# Substitutions in a minibinder against a Chryseobacterium YubB protein

The target is the YubB ferredoxin-like domain-containing protein from Chryseobacterium.

Target sequence: MSTFSKAYVRLTNLNEILDEIKKYYIIGKNETMNEPKSWYYSENGNETMILSNNYNKSWCEIELEFNFSTYLYDEFLRRLSEKFETVILLGYYQSTIGNGRIARFCKGRLELSIAQYYSSYDGFEKIYLTDNFGVSYPIKKEFNIPRLGEDFNAIDYELINKFFKNNDLFSDNFKSYEDWSYLHLEKINE

Starting minibinder: SQVAEATKIMALRLIRYIRKNGLTQFDEYVRRMQEVVKNGGDINKLIEVLEEFLEKAEKAPDSPAVIKLRKMIKDALEDLRYQRRKSQ

Co-folded model of the target and the binder:
Amino acid sequence: MSTFSKAYVRLTNLNEILDEIKKYYIIGKNETMNEPKSWYYSENGNETMILSNNYNKSWCEIELEFNFSTYLYDEFLRRLSEKFETVILLGYYQSTIGNGRIARFCKGRLELSIAQYYSSYDGFEKIYLTDNFGVSYPIKKEFNIPRLGEDFNAIDYELINKFFKNNDLFSDNFKSYEDWSYLHLEKINE
Amino acid sequence: SQVAEATKIMALRLIRYIRKNGLTQFDEYVRRMQEVVKNGGDINKLIEVLEEFLEKAEKAPDSPAVIKLRKMIKDALEDLRYQRRKSQ
């Protein structure tokens, strides 16, 4: 898998998340599977989401459809965190181009966002710090987060896993073999 | 376009990897990917190049660098095919 794009909601009831999704999207298809499936695109719509309780049941996982804009889901995640008065952790990394982001939403606020973006000009490939909002002392100190626009390529699977661990998400339970709900979503003019 | 820019970036990262690891047996594909970059990042042309590149890389002798290269090509093809479908 070339892309990691996941949000973790500190919530034990998957159906509450489903009910909230219905406020923003029309669910065209909902499949339940007993094994993970590499399926992250919509055939007829803009977005696909995969919902799961991992086996520890402390966090619901939302796999978000890949998009070059890591901010596409922020309003949805912000409102979800507000609705359930909880924490949402976002990890995004696309290995093929080097884009990456971590973010933390809490009770309707974006509390942390650190992002890196790949760009090329004059034949140079560089990955720059493009977002550095909020404070996350361990992660910023550990990785020596620079100023915006400076070279920064620390966000990958390892940094995301450390971010999740620092927020009490069990990294060893990152993948679950429990049932998976594959939602094919349509965002249409409402 | 974001798709064209992503296409160029994927090609440039593969070119850099090949050169850094001294994988000169793939210089034909470096040249072809450089042409894709010069011509504005045509997604269909990069997919075509990478399909042929993957076939060649799978026939090459195993090494840690070549095994990783195969994965990088497969991942790039997966992303490009997804983007092509989404934009149609």

All structures and binding effects described here are predicted by computation, not measured.

## Mutant 1

What does R13P + K86S do to the starting design?

Result: Computed binding goes down sharply, and the mutant cannot be placed reliably on the target. In the starting binder, Arg13 on helix 1 hydrogen-bonds to the backbone of target Ser95 and Thr96, while Lys86 on helix 4 forms a salt bridge with target Glu65. Proline cannot donate hydrogen bonds and tends to break helices, and serine has no charge, so either substitution could be responsible. The starting design remains the running best.

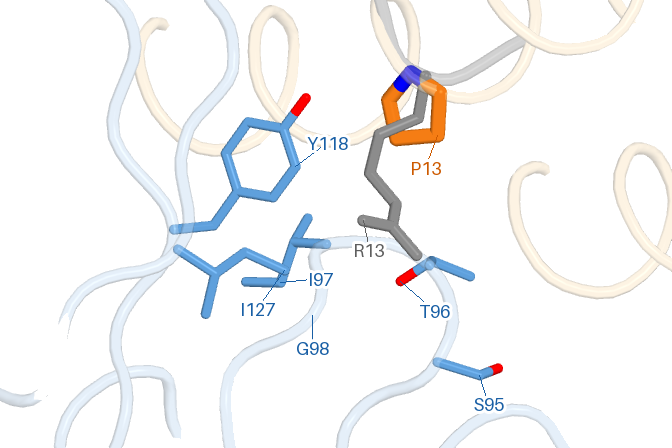
R13P laid onto the earlier pose near target Ser95, Thr96 and Ile97, with the old side chain gray, the new one orange and target residues blue. Throughout, dashed lines are the polar contacts of just the one model drawn; the text follows the consensus of the predictions, so the two can differ.

## Mutant 2

How does I9V + A76S compare with the running best?

Result: It is predicted to be helpful and becomes the running best. The binder's smaller Val9 still rests against target Ile97 and Tyr118 and adds Ser119, while Ser76, like the alanine before it, only grazes target Thr96. Binder Leu12 gains target Gly123 and Phe124, although Arg13 leaves target Tyr118. Valine may let helix 1 settle more snugly, but its effect is not separated from that of serine.

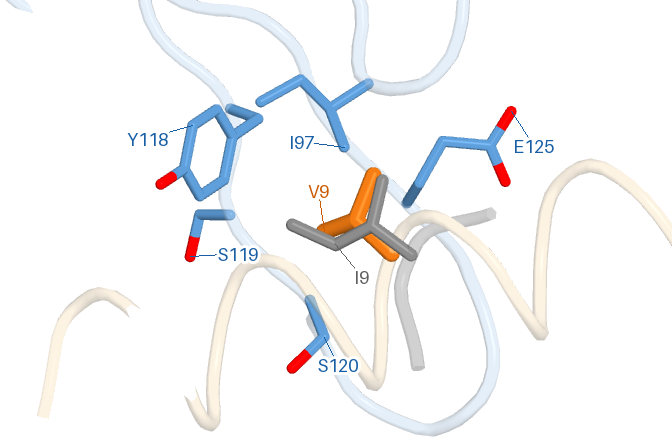
I9V beside target Ile97, Tyr118 and Ser119.

## Mutant 3

Does D75E + Y82I, on helix 4, help or hurt?

Result: It is expected to hurt badly. Binder position 75 touches target Ser2 with either acid. Binder Tyr82, however, hydrogen-bonds to target Glu65 and the Phe66 backbone, whereas isoleucine has no hydroxyl and simply leans on target Tyr41 and Phe66. The salt bridge from binder Lys86 to Glu65 also disappears, making the loss of tyrosine the likelier cause.

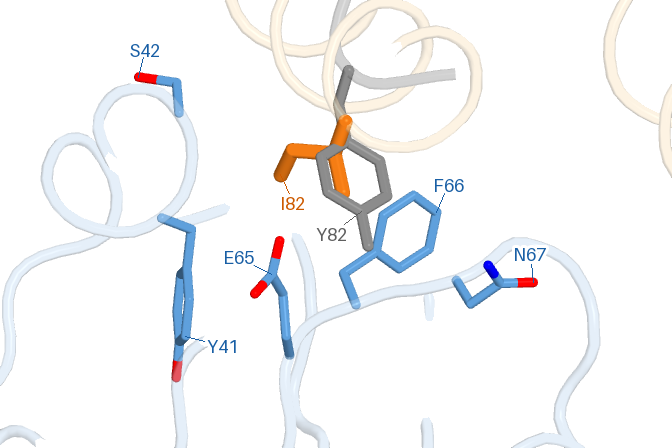
Y82I with target Tyr41, Glu65 and Phe66.

## Mutant 4

What follows from Q2Y + R13Q, both on helix 1?

Result: The predicted loss is large, with no dependable binding arrangement. Binder Gln2 only brushes the target, while Arg13 bonds to the backbone of target Ser95 and Thr96. Glutamine can donate hydrogen bonds too, but it is shorter and neutral and may not reach that loop. The new tyrosine could also contribute.

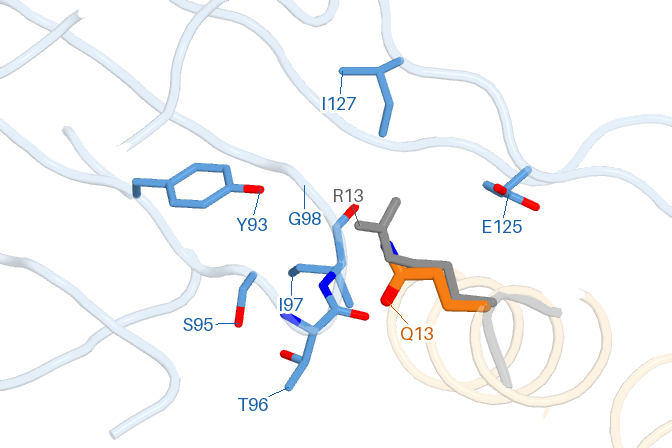
R13Q laid onto the earlier pose, near target Ser95, Thr96 and Glu125.

## Mutant 5

Which way does A6L + Q83G move computed binding?

Result: Computed binding goes down. At binder position 6, leucine keeps alanine's contact with target Phe68 and trades Tyr118 for Ile97. Binder Gln83 also lies against Phe68, but glycine makes no lasting contact. Removing that packing while making helix 4 more flexible plausibly outweighs anything leucine adds.

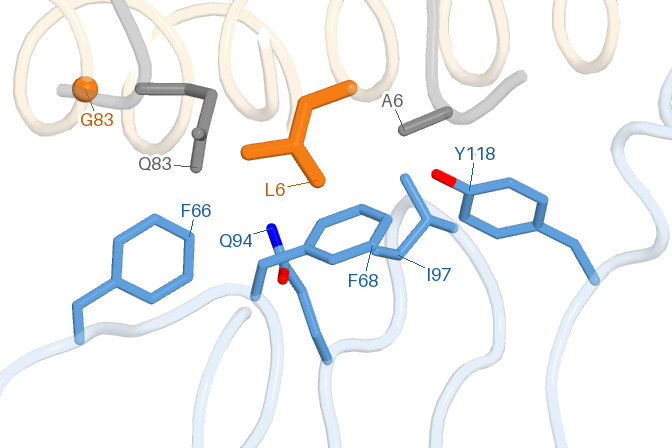
A6L + Q83G around target Phe68, Ile97 and Tyr118.

## Mutant 6

What happens when V9Y + R13F puts aromatic rings on helix 1?

Result: The pair is predicted to be very harmful, and no convincing complex emerges. Binder Val9 fits against target Ile97, Tyr118 and Ser119, where tyrosine may be too bulky. Phenylalanine at binder position 13 cannot replace arginine's hydrogen bonds to the target backbone.

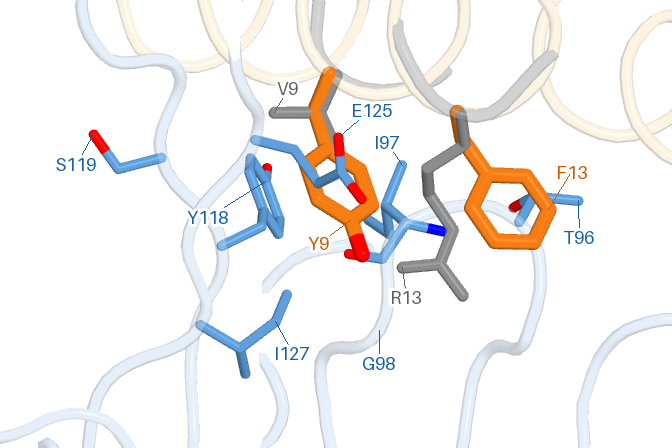
V9Y + R13F laid onto the earlier pose, near target Thr96, Ile97 and Tyr118.

## Mutant 7

How does the binder fare with E5D + Y82L?

Result: Computed binding falls steeply. Binder Glu5 contacts target Tyr118 and hydrogen-bonds to Ser120, but the shorter aspartate holds on to neither. Binder Leu82 lies against target Tyr41 and Phe66 without tyrosine's hydrogen bonds. The resemblance to Mutant 3 suggests that hydrophobic packing alone is insufficient at position 82.

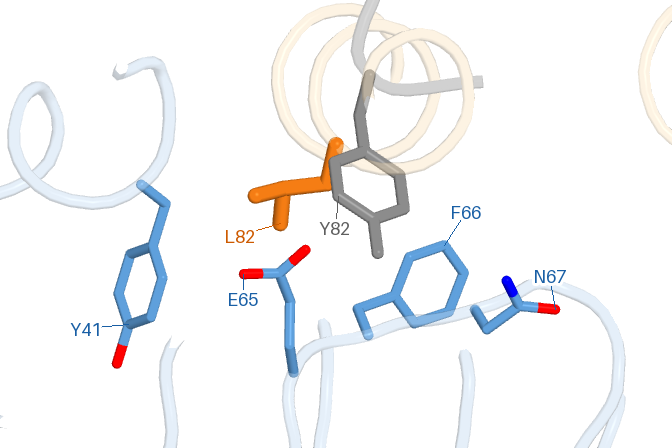
Y82L with target Tyr41, Glu65 and Phe66.

## Mutant 8

What is the effect of enlarging two helix 1 residues with A6W + L12Y?

Result: A large loss is predicted. In place of alanine's contacts with target Phe68 and Tyr118, binder Trp6 reaches Phe66, Phe68 and Ile97 and hydrogen-bonds to Gln94. Yet the binder shifts: Tyr12 loses leucine's packing along target Gly123 to Glu125, and binder Arg16 loses its salt bridge to Glu125. The added bulk seems to buy local contacts at the expense of overall fit.

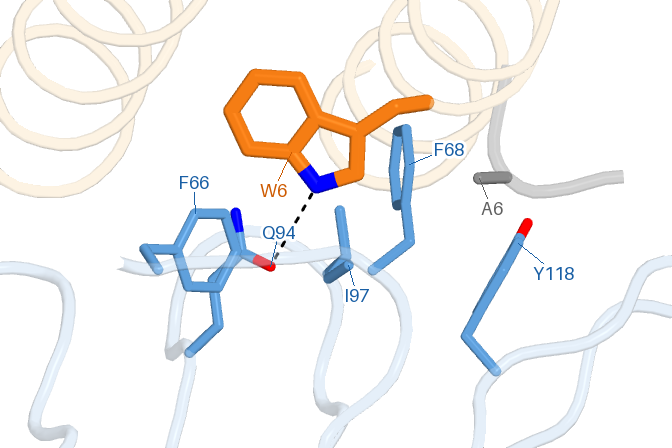
A6W among target Phe66, Phe68, Gln94 and Ile97.

## Mutant 9

What comes of replacing two acidic residues through E5N + D79H?

Result: Computed binding goes up, making this the running best. Binder Asp79 hydrogen-bonds to target Ser2, Gln94 and Thr96; histidine keeps the Thr96 bond and packs against Gln94 and Ile97. Binder Asn5 gives up glutamate's bonds to target Ser120. Elsewhere, binder Glu78 and Gln83 gain hydrogen bonds to target Tyr41 and Asn67, respectively. Histidine's ring may suit this partly hydrophobic patch, or less negative charge may suit an acidic target.

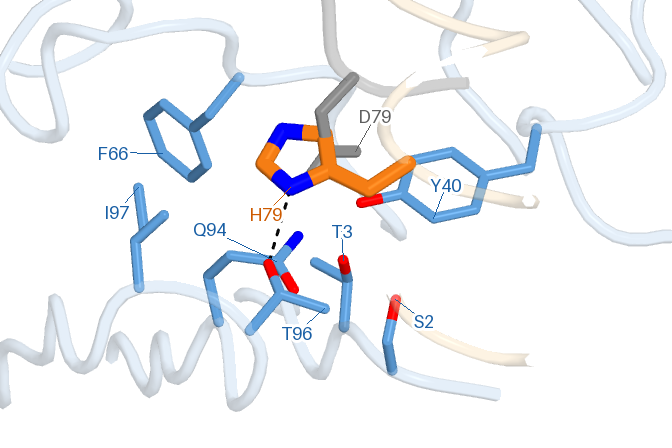
D79H near target Ser2, Gln94, Thr96 and Ile97.

## Mutant 10

Is N5F + R16N a predicted gain or loss?

Result: It is a large predicted loss, and the binder's placement becomes uncertain. Binder Asn5 only skims target Tyr118 and Ser120, and phenylalanine might crowd that spot. Asparagine at binder position 16 cannot keep arginine's salt bridge with target Glu125. Either could matter.

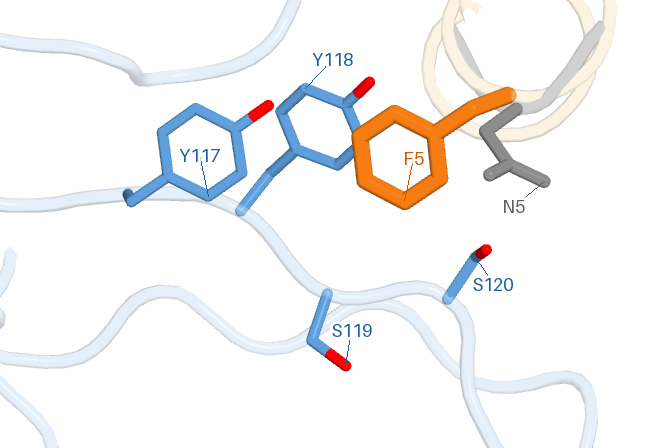
N5F laid onto the earlier pose, beside target Tyr118 and Ser120.

## Mutant 11

What does Q83M + S87T do at the end of helix 4?

Result: It is expected to help and is carried forward as the running best. Binder Met83 loses glutamine's hydrogen bond to target Asn67 but stays against Phe68, a natural partner for a flexible hydrophobic side chain. Neither residue at binder position 87 makes a persistent contact. On helix 1, Asn5, Lys8 and Val9 gain target Phe124, while Leu12 and Arg13 lose target Glu125. The local contacts do not explain this distant rearrangement.

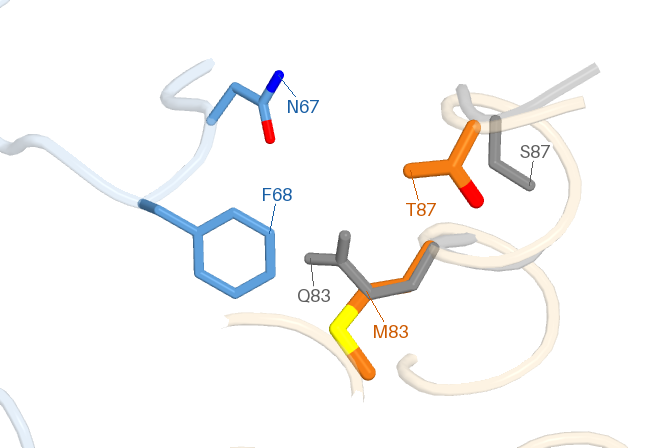
Q83M + S87T with target Asn67 and Phe68.

## Mutant 12

How does Q2N + Y82R turn out?

Result: It is predicted to be severely harmful, leaving no trustworthy bound structure. Binder Gln2 touches target Phe68, which the shorter asparagine might miss. Binder Tyr82 lies against target Trp39 and Tyr40 and hydrogen-bonds to Glu65. Arginine could in principle pair with that glutamate, but probably cannot reproduce the ring's fit.

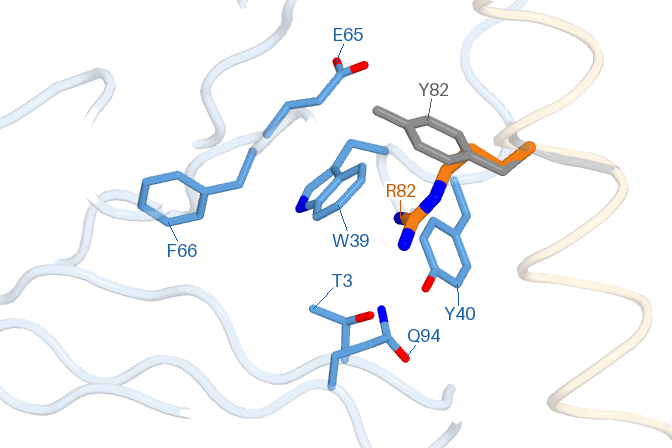
Y82R laid onto the earlier pose, near target Trp39, Tyr40 and Glu65.

## Mutant 13

What if S76A + H79D restores two starting residues?

Result: Computed binding drops a long way. Binder position 76 still hardly meets target Thr96. Binder Asp79 hydrogen-bonds to target Ser2, Tyr40, Gln94 and Thr96, but lacks histidine's packing against Gln94 and Ile97. Binder Arg16 regains its salt bridge to target Glu125, while Asn5, Lys8 and Val9 lose target Phe124. The extra polar bonds apparently fail to offset the lost packing, perhaps because stripping water from aspartate is costly.

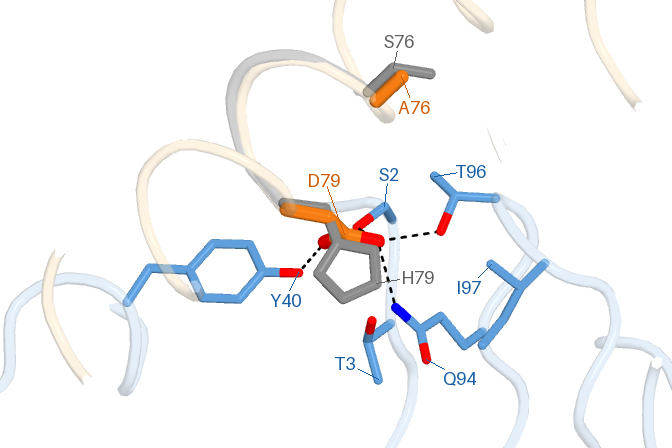
S76A + H79D near target Ser2, Tyr40, Gln94 and Thr96.

## Mutant 14

Where does R13M + K86R stand against the running best?

Result: It is expected to hurt greatly, and no reliable pose is found. Methionine at binder position 13 could preserve contact with target Ile97, but not arginine's bonds to the backbone. Binder Lys86 hydrogen-bonds to target Ser42 and the Asn46 backbone and pairs with Glu65; arginine keeps the charge but may not fit that network.

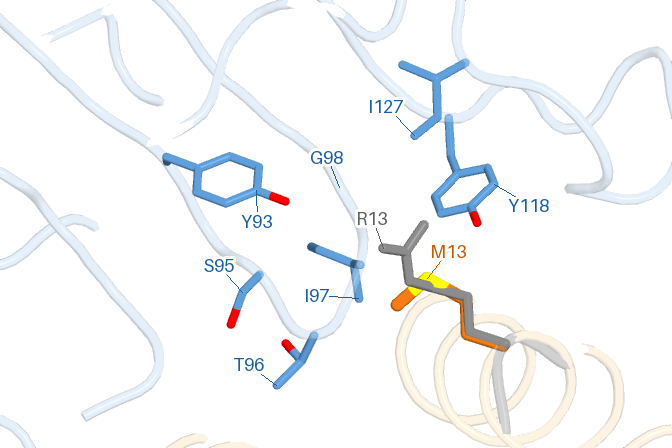
R13M laid onto the earlier pose, by target Ser95, Thr96 and Ile97.

## Mutant 15

What do the neighboring substitutions V9M + M10K bring?

Result: They bring a heavy predicted loss and an unresolved binding mode. Binder Val9 nestles among target Ile97, Tyr118 and Phe124, and binder Met10 covers target Thr96 and Ile97. Methionine may be too long for the first site, while lysine would put a charge against hydrophobic surface at the second.

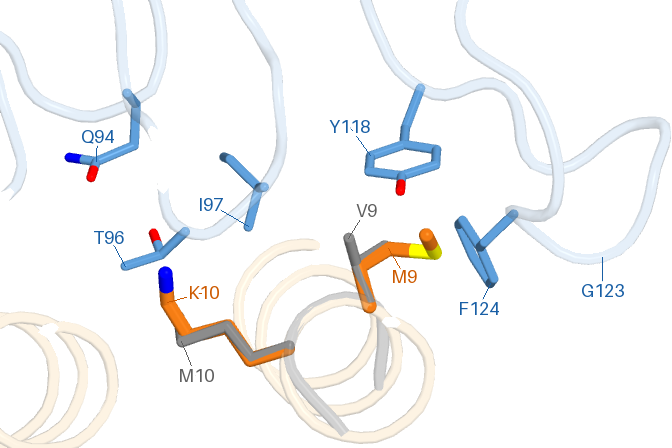
V9M + M10K laid onto the earlier pose, near target Thr96, Ile97, Tyr118 and Phe124.

## Mutant 16

How does computed binding respond to L12F + R85K?

Result: It goes down sharply. Binder Leu12 rests on target Phe124, whereas phenylalanine only grazes target Gly123 and Glu125. Binder Lys85 retains arginine's hydrogen bonds to the backbone of target Tyr40 and Ser42, so the lost packing at position 12 is the more plausible cause.

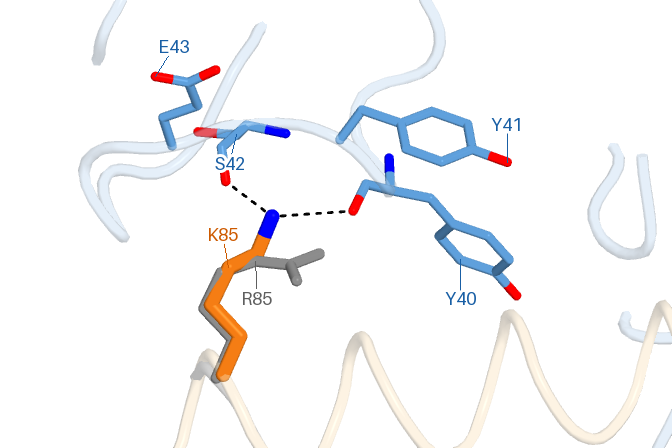
R85K beside target Tyr40, Tyr41 and Ser42.

## What this target wants from a binder

The overall best is Mutant 11, which carries E5N + I9V + A76S + D79H + Q83M + S87T. It shows a large predicted gain over the start and has a confidently modelled interface.

Final sequence: SQVANATKVMALRLIRYIRKNGLTQFDEYVRRMQEVVKNGGDINKLIEVLEEFLEKAEKAPDSPAVIKLRKMIKDSLEHLRYMRRKTQ

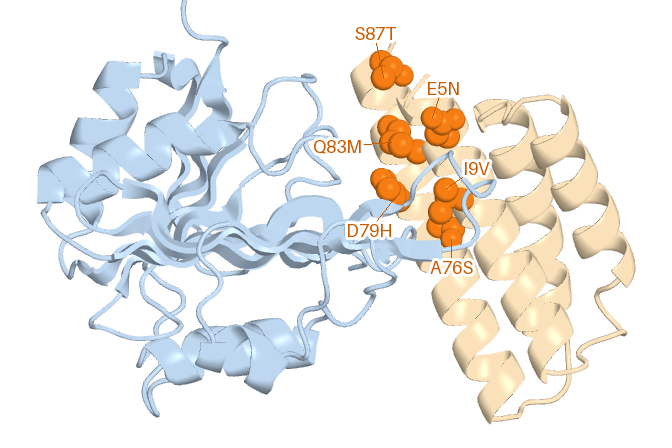
The final complex, with the target pale blue, the binder pale orange and side chains that differ from the start as orange spheres.

Because substitutions come in pairs, preferences at single positions are inferences. On binder helix 1, the predictions favor Arg13 as a long hydrogen-bond donor to the backbone of target Ser95 and Thr96; every mutant replacing it loses a reliable pose. Around it they favor nonaromatic hydrophobic residues: compact Val9 against target Ile97, Tyr118 and Phe124, Met10 over target Thr96 and Ile97, and Leu12 on target Phe124.

On binder helix 4, they favor rings that both pack and hydrogen-bond: His79 at target Gln94, Thr96 and Ile97, and Tyr82 at target Trp39, Tyr40 and Glu65. Binder Met83 supplies hydrophobic contact with target Phe68, Arg85 donates hydrogen bonds to the target backbone, and Lys86 offers a positive charge to target Glu65.

The predictions argue against aromatic bulk at binder positions 6, 9 and 12, lysine at 10, aspartate at 79, glycine at 83, and replacing Arg13 or Tyr82.